The starting design is a 121-residue nanobody (VHH) set against a NADAR family protein from Bacteroidota. All structures and outcomes described here come from computation, and none has been measured in an experiment.

Target sequence: MSIWFKKVKEEYGWMGNMAPYPIKFDGKVWLTSEALFQGMRYDVVGIKEIIRSEKSPMGAKMKAKKFKDQMVVVPMSAEDVENMRKCVRMKFDQHPELKKELMKTKGVFIYEDIGNRNGERHKFWGAKKISENEGDGQNMMGKILMELRDEYLME

Starting nanobody: QVQLVESGGGLVQAGGSLRLSCAASGYTDSIDVYGWFRQAPGKEREGVAAMREKTGRALYADSVKGRFTISRDKGKNTVYLQMDSLKPEDTATYYCAADSGDSEAFPDYHWGQGTQVTVSS

Predicted complex (target, then binder):
């Protein structure tokens, strides 16, 4: 049995970075883990603030795309993945109801469902559904969630 | 369609150097970013270098910063990865990548088949 999370409004939408669970970081509030993750790819305070000020996670993502020339993290590098781990941990640490829900998934494999998208960056973070228990992709988001869950279960 | 062909891999002693090449062909005018990735046996593929097409600005993963240099010859549609001070932990298959910055409806990363780099102690 596996969980395939995709849209914010669906049953497991709270697992995704677009879900509206604010994170306090470095004295500031980020509206989603997506916004914080995008902000972590930059070291210029002004660019971080532009991204943080976006009212939606899609807005934050699109604003970050405008500043690609100032990015300081190689996409999908070890540093990029570690930043995602940090963002996801902060989200669940700061929202105990989500931490409890994540722990309830003990023993269940978790996939980020990329739907019909075929790009290699989509297959890096998530997977294309082949069957209920099989995906095509590295599924780094699902792996990060399962790692965090297993850490919580050992506390 | 973008086609990427890597070359220049091989066996080298620790402390040595290699230069990888990536020939790009096809619809290259839309390419926004060139990158290099690597994958060691049993490990996840990871990005190690990226370069913006428009500006030539380069970025590096911490593990290779100061040792690897990405560059591009626009006239030959070729991207290079100069790898100096190589370590055994750099042993991996190296992949060239191109990102068109296109919408989600189209592929926006194109991988080559890879070239093997083996660094012996």
């Amino acid at each position: 049995m596996s969980i395939w999370f995709k849209k914010v409004k669906e049953e497991y939408g709270w697992m995704g970075n677009m879900a509206p669970y604010p994170i306090k970081f470095d004295g500031k509030v980020w509206l989603t883990s997506e916004a914080l993750f995008q902000g972590m790819r930059y070291d210029v305070v002004g660019i971080k603030e532009i991204i943080r000020s976006e009212k939606s996670p899609m807005g934050a993502k699109m604003k970050a795309k405008k500043f690609k020339d100032q990015m300081v993290v190689v996409p999908m590098s070890a540093e990029d993945v570690e930043n995602m781990r940090k963002c996801v941990r902060m989200k669940f640490d700061q929202h105990p109801e989500l931490k409890k829900e994540l722990m309830k998934t003990k023993g269940v494999f978790i996939y980020e469902d990329i739907g019909n998208r075929n790009g290699e960056r989509h297959k890096f973070w998530g997977a294309k559904k082949i069957s209920e228990n099989e995906g095509d992709g590295q599924n780094m988001m699902g792996k990060i969630l399962m790692e965090l869950r297993d850490e919580y279960l050992m506390e | 369609q973008v086609q990427l062909v890597e070359s220049g891999g091989g066996l080298v002693q620790a402390g040595g150097s290699l230069r990888l090449s990536c020939a790009a062909s096809g619809y290259t005018d839309s390419i926004d970013v060139y990158g290099w990735f690597r994958q060691a046996p049993g490990k996840e593929r990871e990005g190690v270098a990226a370069m913006r097409e428009k500006t030539g600005r380069a970025l590096y993963a911490d593990s290779v910063k100061g040792r690897f240099t990405i560059s591009r010859d626009k006239g030959k549609n070729t991207v290079y990865l100069q790898m100096d001070s190589l370590k055994p932990e750099d042993t991996a298959t190296y992949y060239c990548a191109a990102d068109s910055g296109d919408s989600e409806a189209f592929p926006d990363y194109h991988w080559g088949q890879g070239t093997q780099v083996t660094v012996s102690s």

Residues are numbered sequentially along each chain, not by an antibody scheme. The nanobody uses its framework as well as its CDRs to hold a target loop running from Lys68 to Ser77. At the near end of that loop, CDR1 Asp32 forms a salt bridge with target Lys68, and CDR2 Arg52 forms one with target Asp69. CDR2 continues along the loop through Arg57 and Leu59, while framework Phe37 and Gly47 meet target Met76.

Beyond the loop, framework Glu44 pairs with target Lys143 and CDR3 Asp99 with target Arg121, and the binder's Tyr109 and Trp111 lie against target Glu120. This design is the first template, the best so far, on which each mutant is built and against which it is judged.

In this binder, R52Y+K54D+R57F is predicted to reduce binding sharply. In the template, binder Arg52 pairs with target Asp69, Arg57 hydrogen-bonds to the backbone of target Asp69 and Met71, and Lys54 has no stable partner. The mutant cannot be placed reliably. Stripping positive charge from CDR2 beside an acidic residue may be responsible, but no single edit can be blamed.

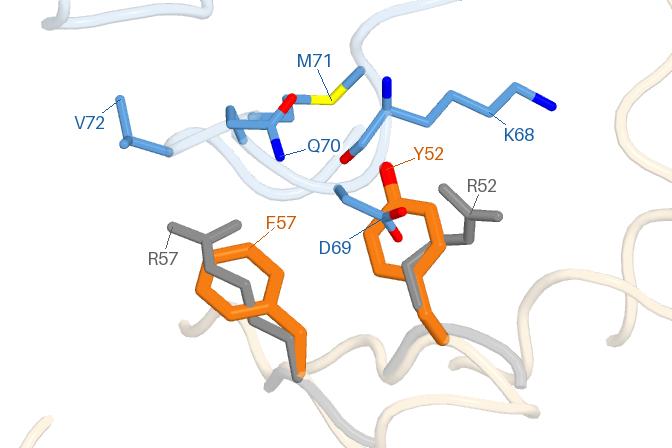
R52Y and R57F laid onto the template's pose near target Lys68 to Val72, with old side chains gray, new ones orange and target residues blue. These views use one predicted model apiece and draw its polar contacts as dashes; the discussion ignores those that don't recur across predictions.

Introducing G101K is expected to raise binding to the target. Gly101 in CDR3 only grazes target Lys68, the lysine finds no lasting partner, and the binder's Tyr109 and Trp111 lose contacts with target Glu120. The contacts do not explain the gain, though replacing a flexible glycine may restrict the loop's shape. G101K joins the template.

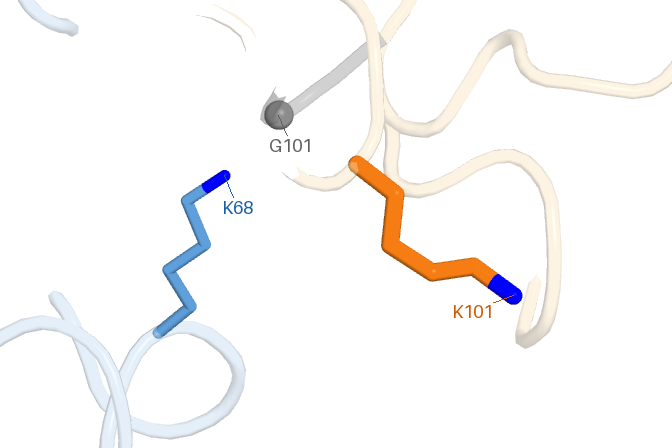
G101K beside target Lys68.

The modelled affinity of the R57Y mutant, set against the template, comes out behind. Tyrosine still lies against target Asp69 and Gln70 and bonds to the Met71 backbone, but it loses arginine's hydrogen bond to the Asp69 backbone. New contacts from binder Arg52 and Thr55 to Asp69 do not compensate. A guanidinium group, able to donate to several carbonyls at once, probably suits this loop better than a hydroxyl.

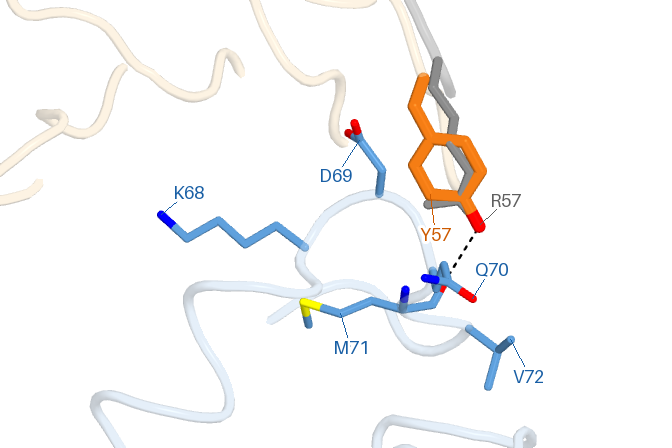
R57Y along the target loop from Lys68 to Val72.

In this binder, A105S makes no clear difference to predicted binding. Neither alanine nor serine at this CDR3 position holds any target residue. Binder Trp111 regains its hydrogen bond to target Glu120 without evident benefit, and the template keeps Ala105.

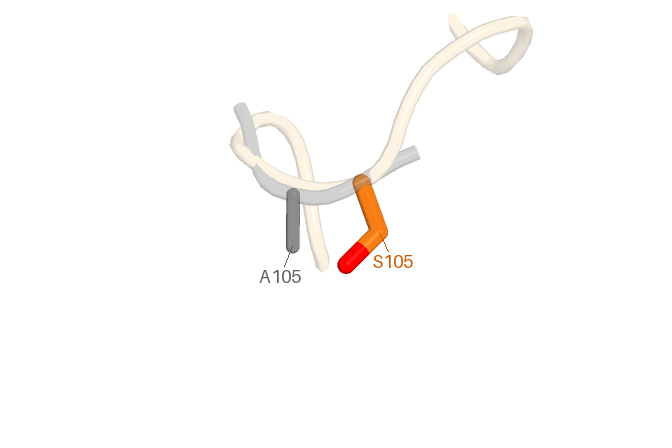
A105S, with no target residue near enough to draw.

Introducing E104D is predicted to lower binding to the target. Both acids only brush target Lys65 from CDR3, and the Trp111 bond to target Glu120 returns here too, so the contacts leave the drop unexplained. The shorter aspartate may bring its charge less close to the basic residues nearby.

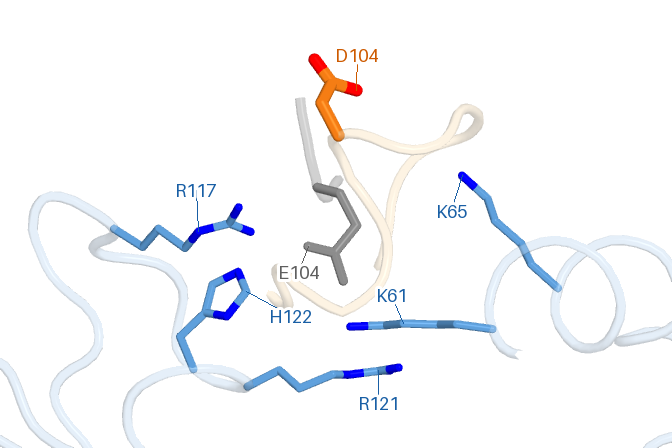
E104D among target Lys61, Lys65, Arg117, Arg121 and His122.

The computed affinity of the D32Y mutant comes out far behind the template's. Asp32 in CDR1 forms a salt bridge with target Lys68, which a bulky, neutral tyrosine cannot reproduce, and the mutant has no dependable placement. That charge pair likely helps fix the nanobody on the loop.

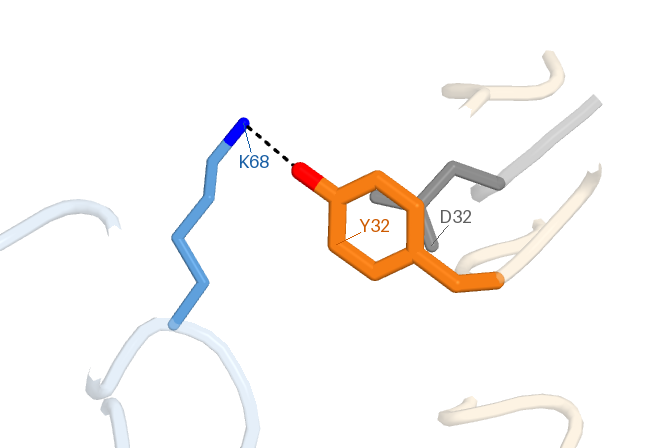
D32Y next to target Lys68.

In this binder, S103Q greatly reduces predicted binding. Ser103 in CDR3 has no regular partner, whereas glutamine hydrogen-bonds to target Lys65. Binder Asp108 also gains a bond to the target Gly119 backbone, and Arg52 settles against target Asp69. These additions do not account for a loss; perhaps the small serine supports the shape of CDR3.

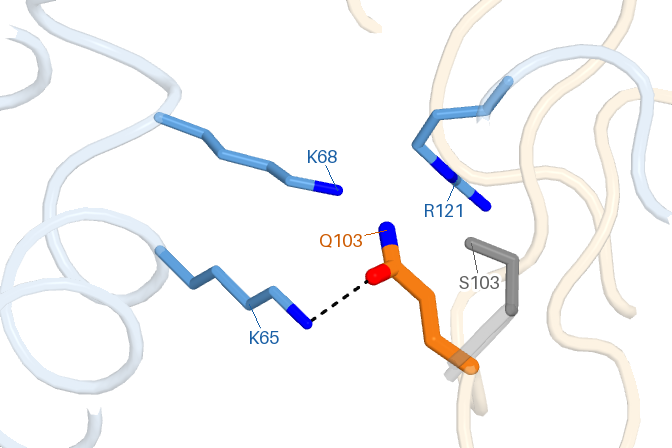
S103Q with target Lys65, Lys68 and Arg121.

Introducing R52Y alone is expected to raise binding to the target. The CDR2 arginine's salt bridge with target Asp69 gives way to a ring that rests against Lys68 and Asp69 and hydrogen-bonds to the Lys68 backbone, while binder Arg57 loses some contact with Asp69. A close fit seems worth more here than an exposed charge pair, and tyrosine also removes a positive charge from beside Lys68. R52Y is carried forward with G101K.

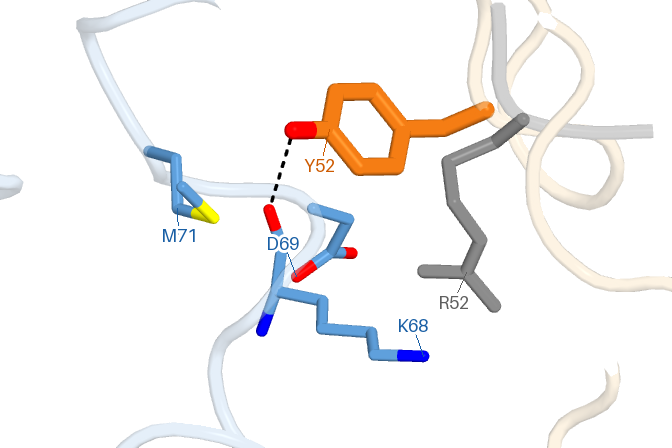
R52Y against target Lys68, Asp69 and Met71.

The predicted affinity of the Y52E+S103E+Y109W mutant falls far short of the template's. Glu52 gives up the bond to the target Lys68 backbone and puts a negative charge beside target Asp69. In CDR3, where the old residues touch only lightly, Glu103 gains a salt bridge with target Lys65 and Trp109 leans on target Pro75 and Arg121.

The binder also shifts, breaking the links from its Asp32, Arg45 and Leu59 to target Lys68, Gln138 and Met71, respectively. Repulsion at position 52 is a plausible cause, but the edits are not separated.

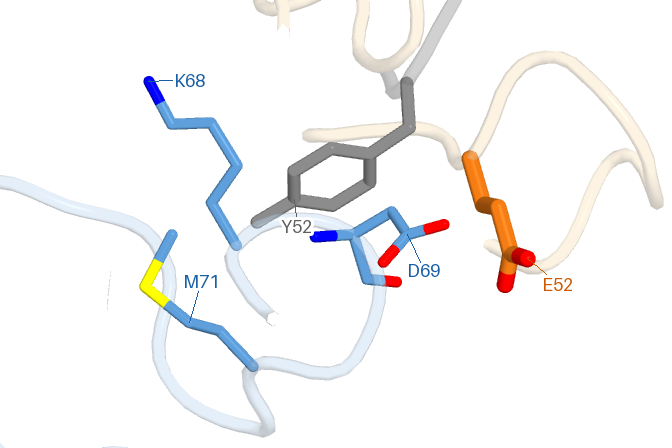
Y52E near target Lys68, Asp69 and Met71.

In this binder, S100E reduces predicted binding. Serine and glutamate at this CDR3 position both just skim target Lys68, so the added charge earns no salt bridge. The contacts offer no clear reason for the decline.

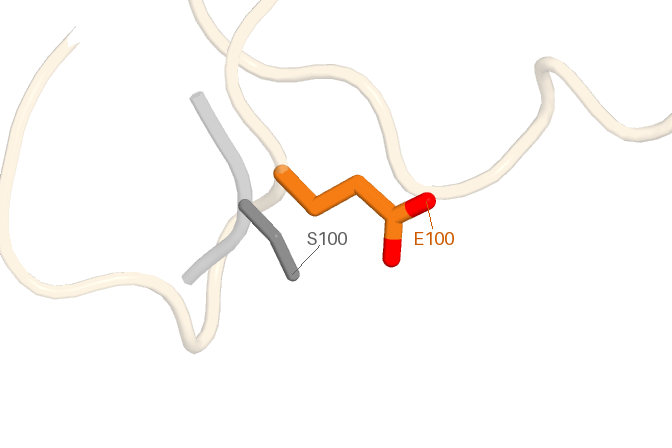
S100E, with no target residue within drawing range.

Introducing T55N+R57S+S100Y is expected to lower binding to the target severely. Serine is too short to keep Arg57's bonds to the backbone of target Asp69 and Met71 or its contact with Gln70. Asn55 loses threonine's faint touch on Asp69, and Tyr100 stays as marginal to target Lys68 as serine. Losing Arg57 is the likeliest cause, in line with R57Y, though this mutant does not isolate it.

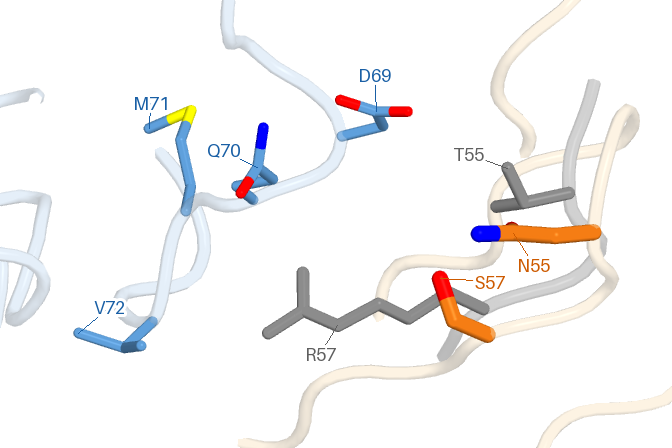
R57S and T55N beside target Asp69 to Val72.

The modelled affinity of the D32N+Y52H+Y109P mutant, set against the template, comes out far behind. Asn32 lacks the charge that pairs with target Lys68, and His52 lacks the reach of the tyrosine that bonds to its backbone. Proline constrains CDR3 where Tyr109 lightly meets target Glu120 and Arg121. No trustworthy arrangement emerges, and any of these edits could contribute.

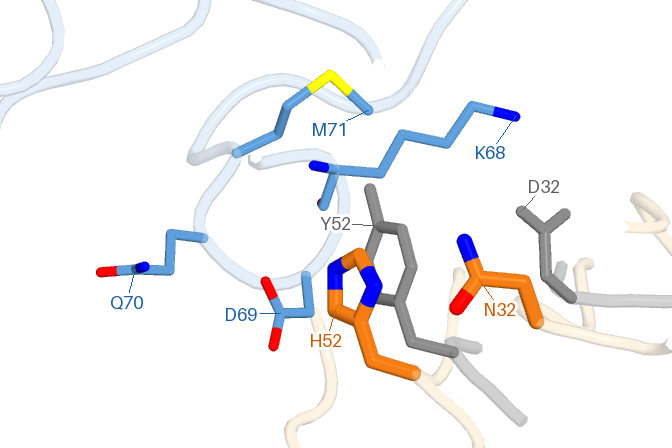
Y52H and D32N near target Lys68 to Met71.

In this binder, K101L is predicted to reduce binding drastically. Lys101 makes only glancing contact with target Lys65, yet with leucine the nanobody has no well-defined position. Since lysine outperforms both glycine and leucine, merely having a side chain is not enough. Its charge or its comfort in water may matter, but the contacts do not say.

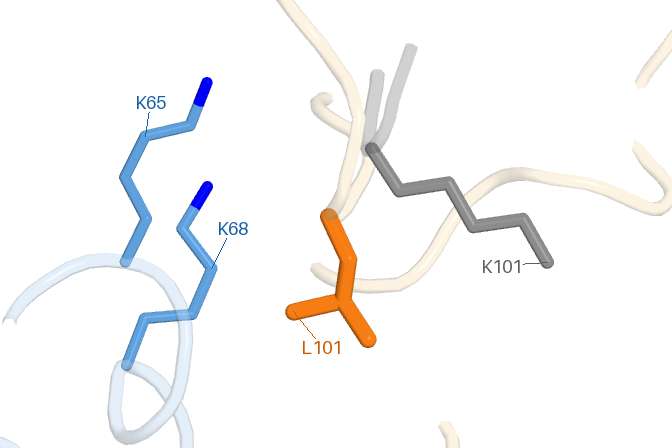
K101L with target Lys65 and Lys68.

Introducing L59F is expected to lower binding to the target steeply. Leu59 in CDR2 nestles against target Met71 and Val72, and the phenylalanine mutant cannot be positioned with any certainty. Both side chains are hydrophobic, so the rigid, larger ring is probably the wrong shape for this patch.

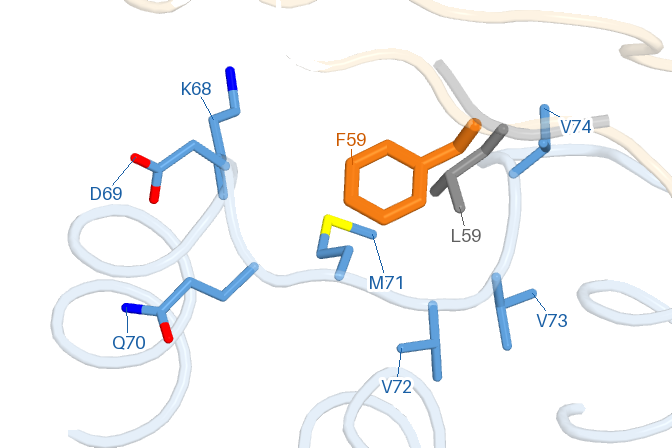
L59F along target Lys68 to Val74.

The computed affinity of the L59I+S100E+F106N mutant comes out ahead of the template's. Ile59 keeps leucine's contacts with target Met71 and Val72 and extends them to Val73 and Val74. Glu100 now makes a backbone hydrogen bond to target Lys68. Asn106, replacing a CDR3 phenylalanine with no settled partner, lies against target His122 and bonds to it through the backbone.

Elsewhere, binder Pro107 gains a backbone bond to target Arg121, Arg45 trades target Gln138 for Met76 and Glu120, and Tyr52 loses its close fit against Lys68. The changes suggest a better-seated CDR3 and a fuller hydrophobic fit. No edit can take sole credit, and S100E on its own is unfavorable in the preceding template. All three are carried forward.

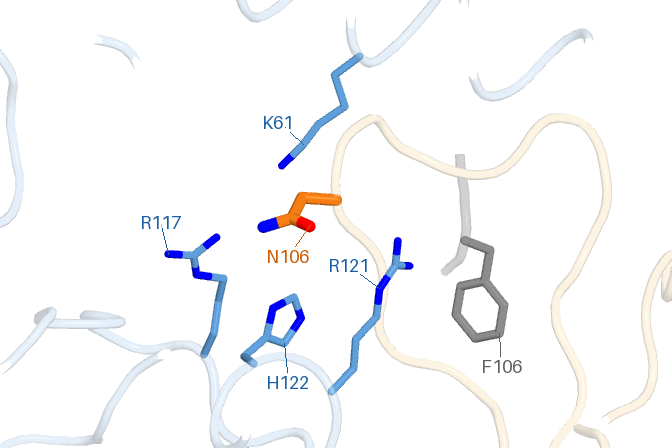
F106N, with the old binder laid onto the new pose, near target Lys61, Arg117, Arg121 and His122.

In this binder, Y52R+D99L+E100L strongly reduces predicted binding. In the current template, Tyr52 rests on target Asp69, Asp99 forms a salt bridge with target Lys68, and Glu100 bonds to that lysine through its backbone. The mutant yields no credible complex. Removing acids and adding an arginine plausibly makes the surface facing Lys68 too positive.

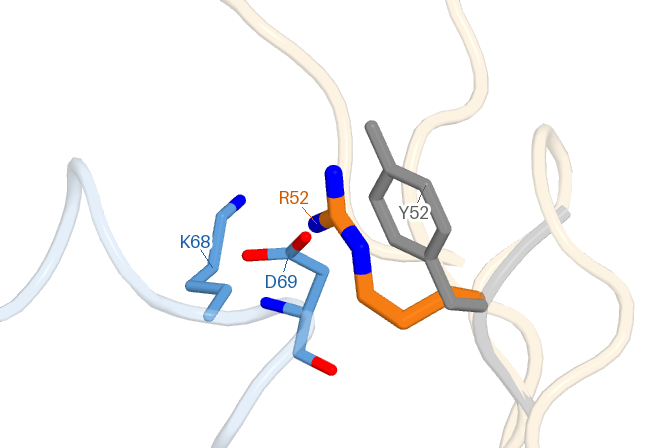
Y52R laid onto the template's pose beside target Lys68 and Asp69.

Introducing Y52R alone is expected to lower binding to the target by a wide margin. Arginine keeps contact with target Asp69 and restores the salt bridge, so the loss is not a matter of missing contacts. Tyrosine is now preferred in two backgrounds, possibly because a neutral, rigid ring sits more easily between Lys68 and Asp69.

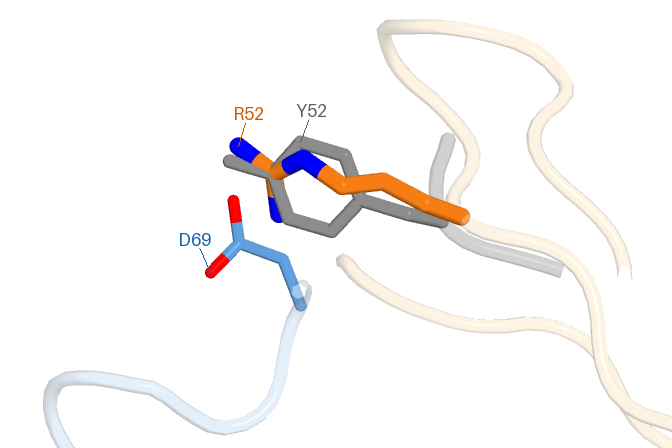
Y52R against target Asp69.

The predicted affinity of the D99Q mutant, set against the template, comes out far behind. The CDR3 salt bridge with target Lys68 becomes a neutral hydrogen bond. Binder Arg45 returns from target Met76 and Glu120 to Gln138 and Ile59 loses target Val73, although Tyr109 gains Met76. The charge at position 99 appears to help hold the wider interface in place.

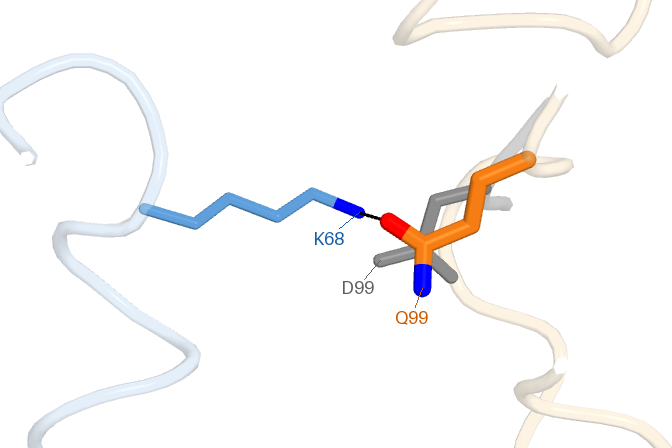
D99Q next to target Lys68.

The best design overall carries R52Y+L59I+S100E+G101K+F106N. Its predicted binding is far better than the starting design's, and its interface is modelled with confidence.

Final nanobody: QVQLVESGGGLVQAGGSLRLSCAASGYTDSIDVYGWFRQAPGKEREGVAAMYEKTGRAIYADSVKGRFTISRDKGKNTVYLQMDSLKPEDTATYYCAADEKDSEANPDYHWGQGTQVTVSS

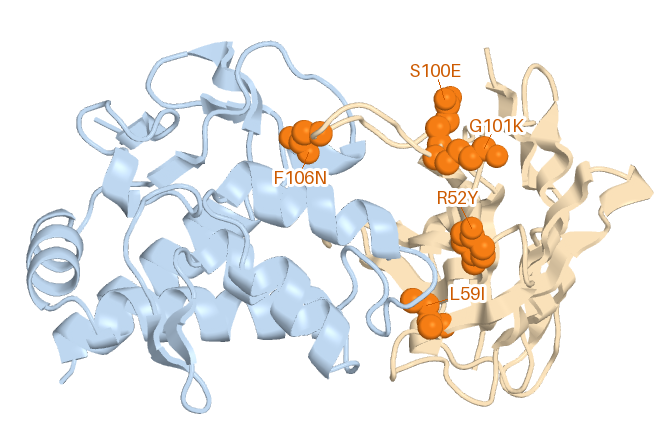
The final complex, with the target pale blue, the binder pale orange and side chains that differ from the start shown as orange spheres.

The predictions favor a binder that surrounds target Lys68 with negative charge, from Asp32 and Asp99, and then follows the loop closely. They prefer tyrosine at position 52 beside target Asp69, and arginine at 57 to bond with the backbone of Asp69 and Met71. Position 59 suits a branched aliphatic residue, with isoleucine spanning target Met71 to Val74.

In the best model, the CDR3 stretch from Asn106 to Tyr109 meets target Gly119 to His122, largely through hydrogen bonds involving the backbone. Lys101 and Glu104 are worth keeping, although their contacts do not show why. The framework, never edited, completes the interface: Phe37, Arg45 and Gly47 meet target Met76, Arg45 pairs with target Glu120, and Glu44 pairs with target Lys143.

The predictions disfavor neutralizing the acids at 32 or 99, placing a charge at 52, replacing Arg57, or putting an aromatic ring at 59 or leucine at 101. Longer side chains at 103 also appear only in poorly faring mutants, despite reaching target Lys65. On this target, an added hydrogen bond or salt bridge is not by itself a sign of better predicted binding.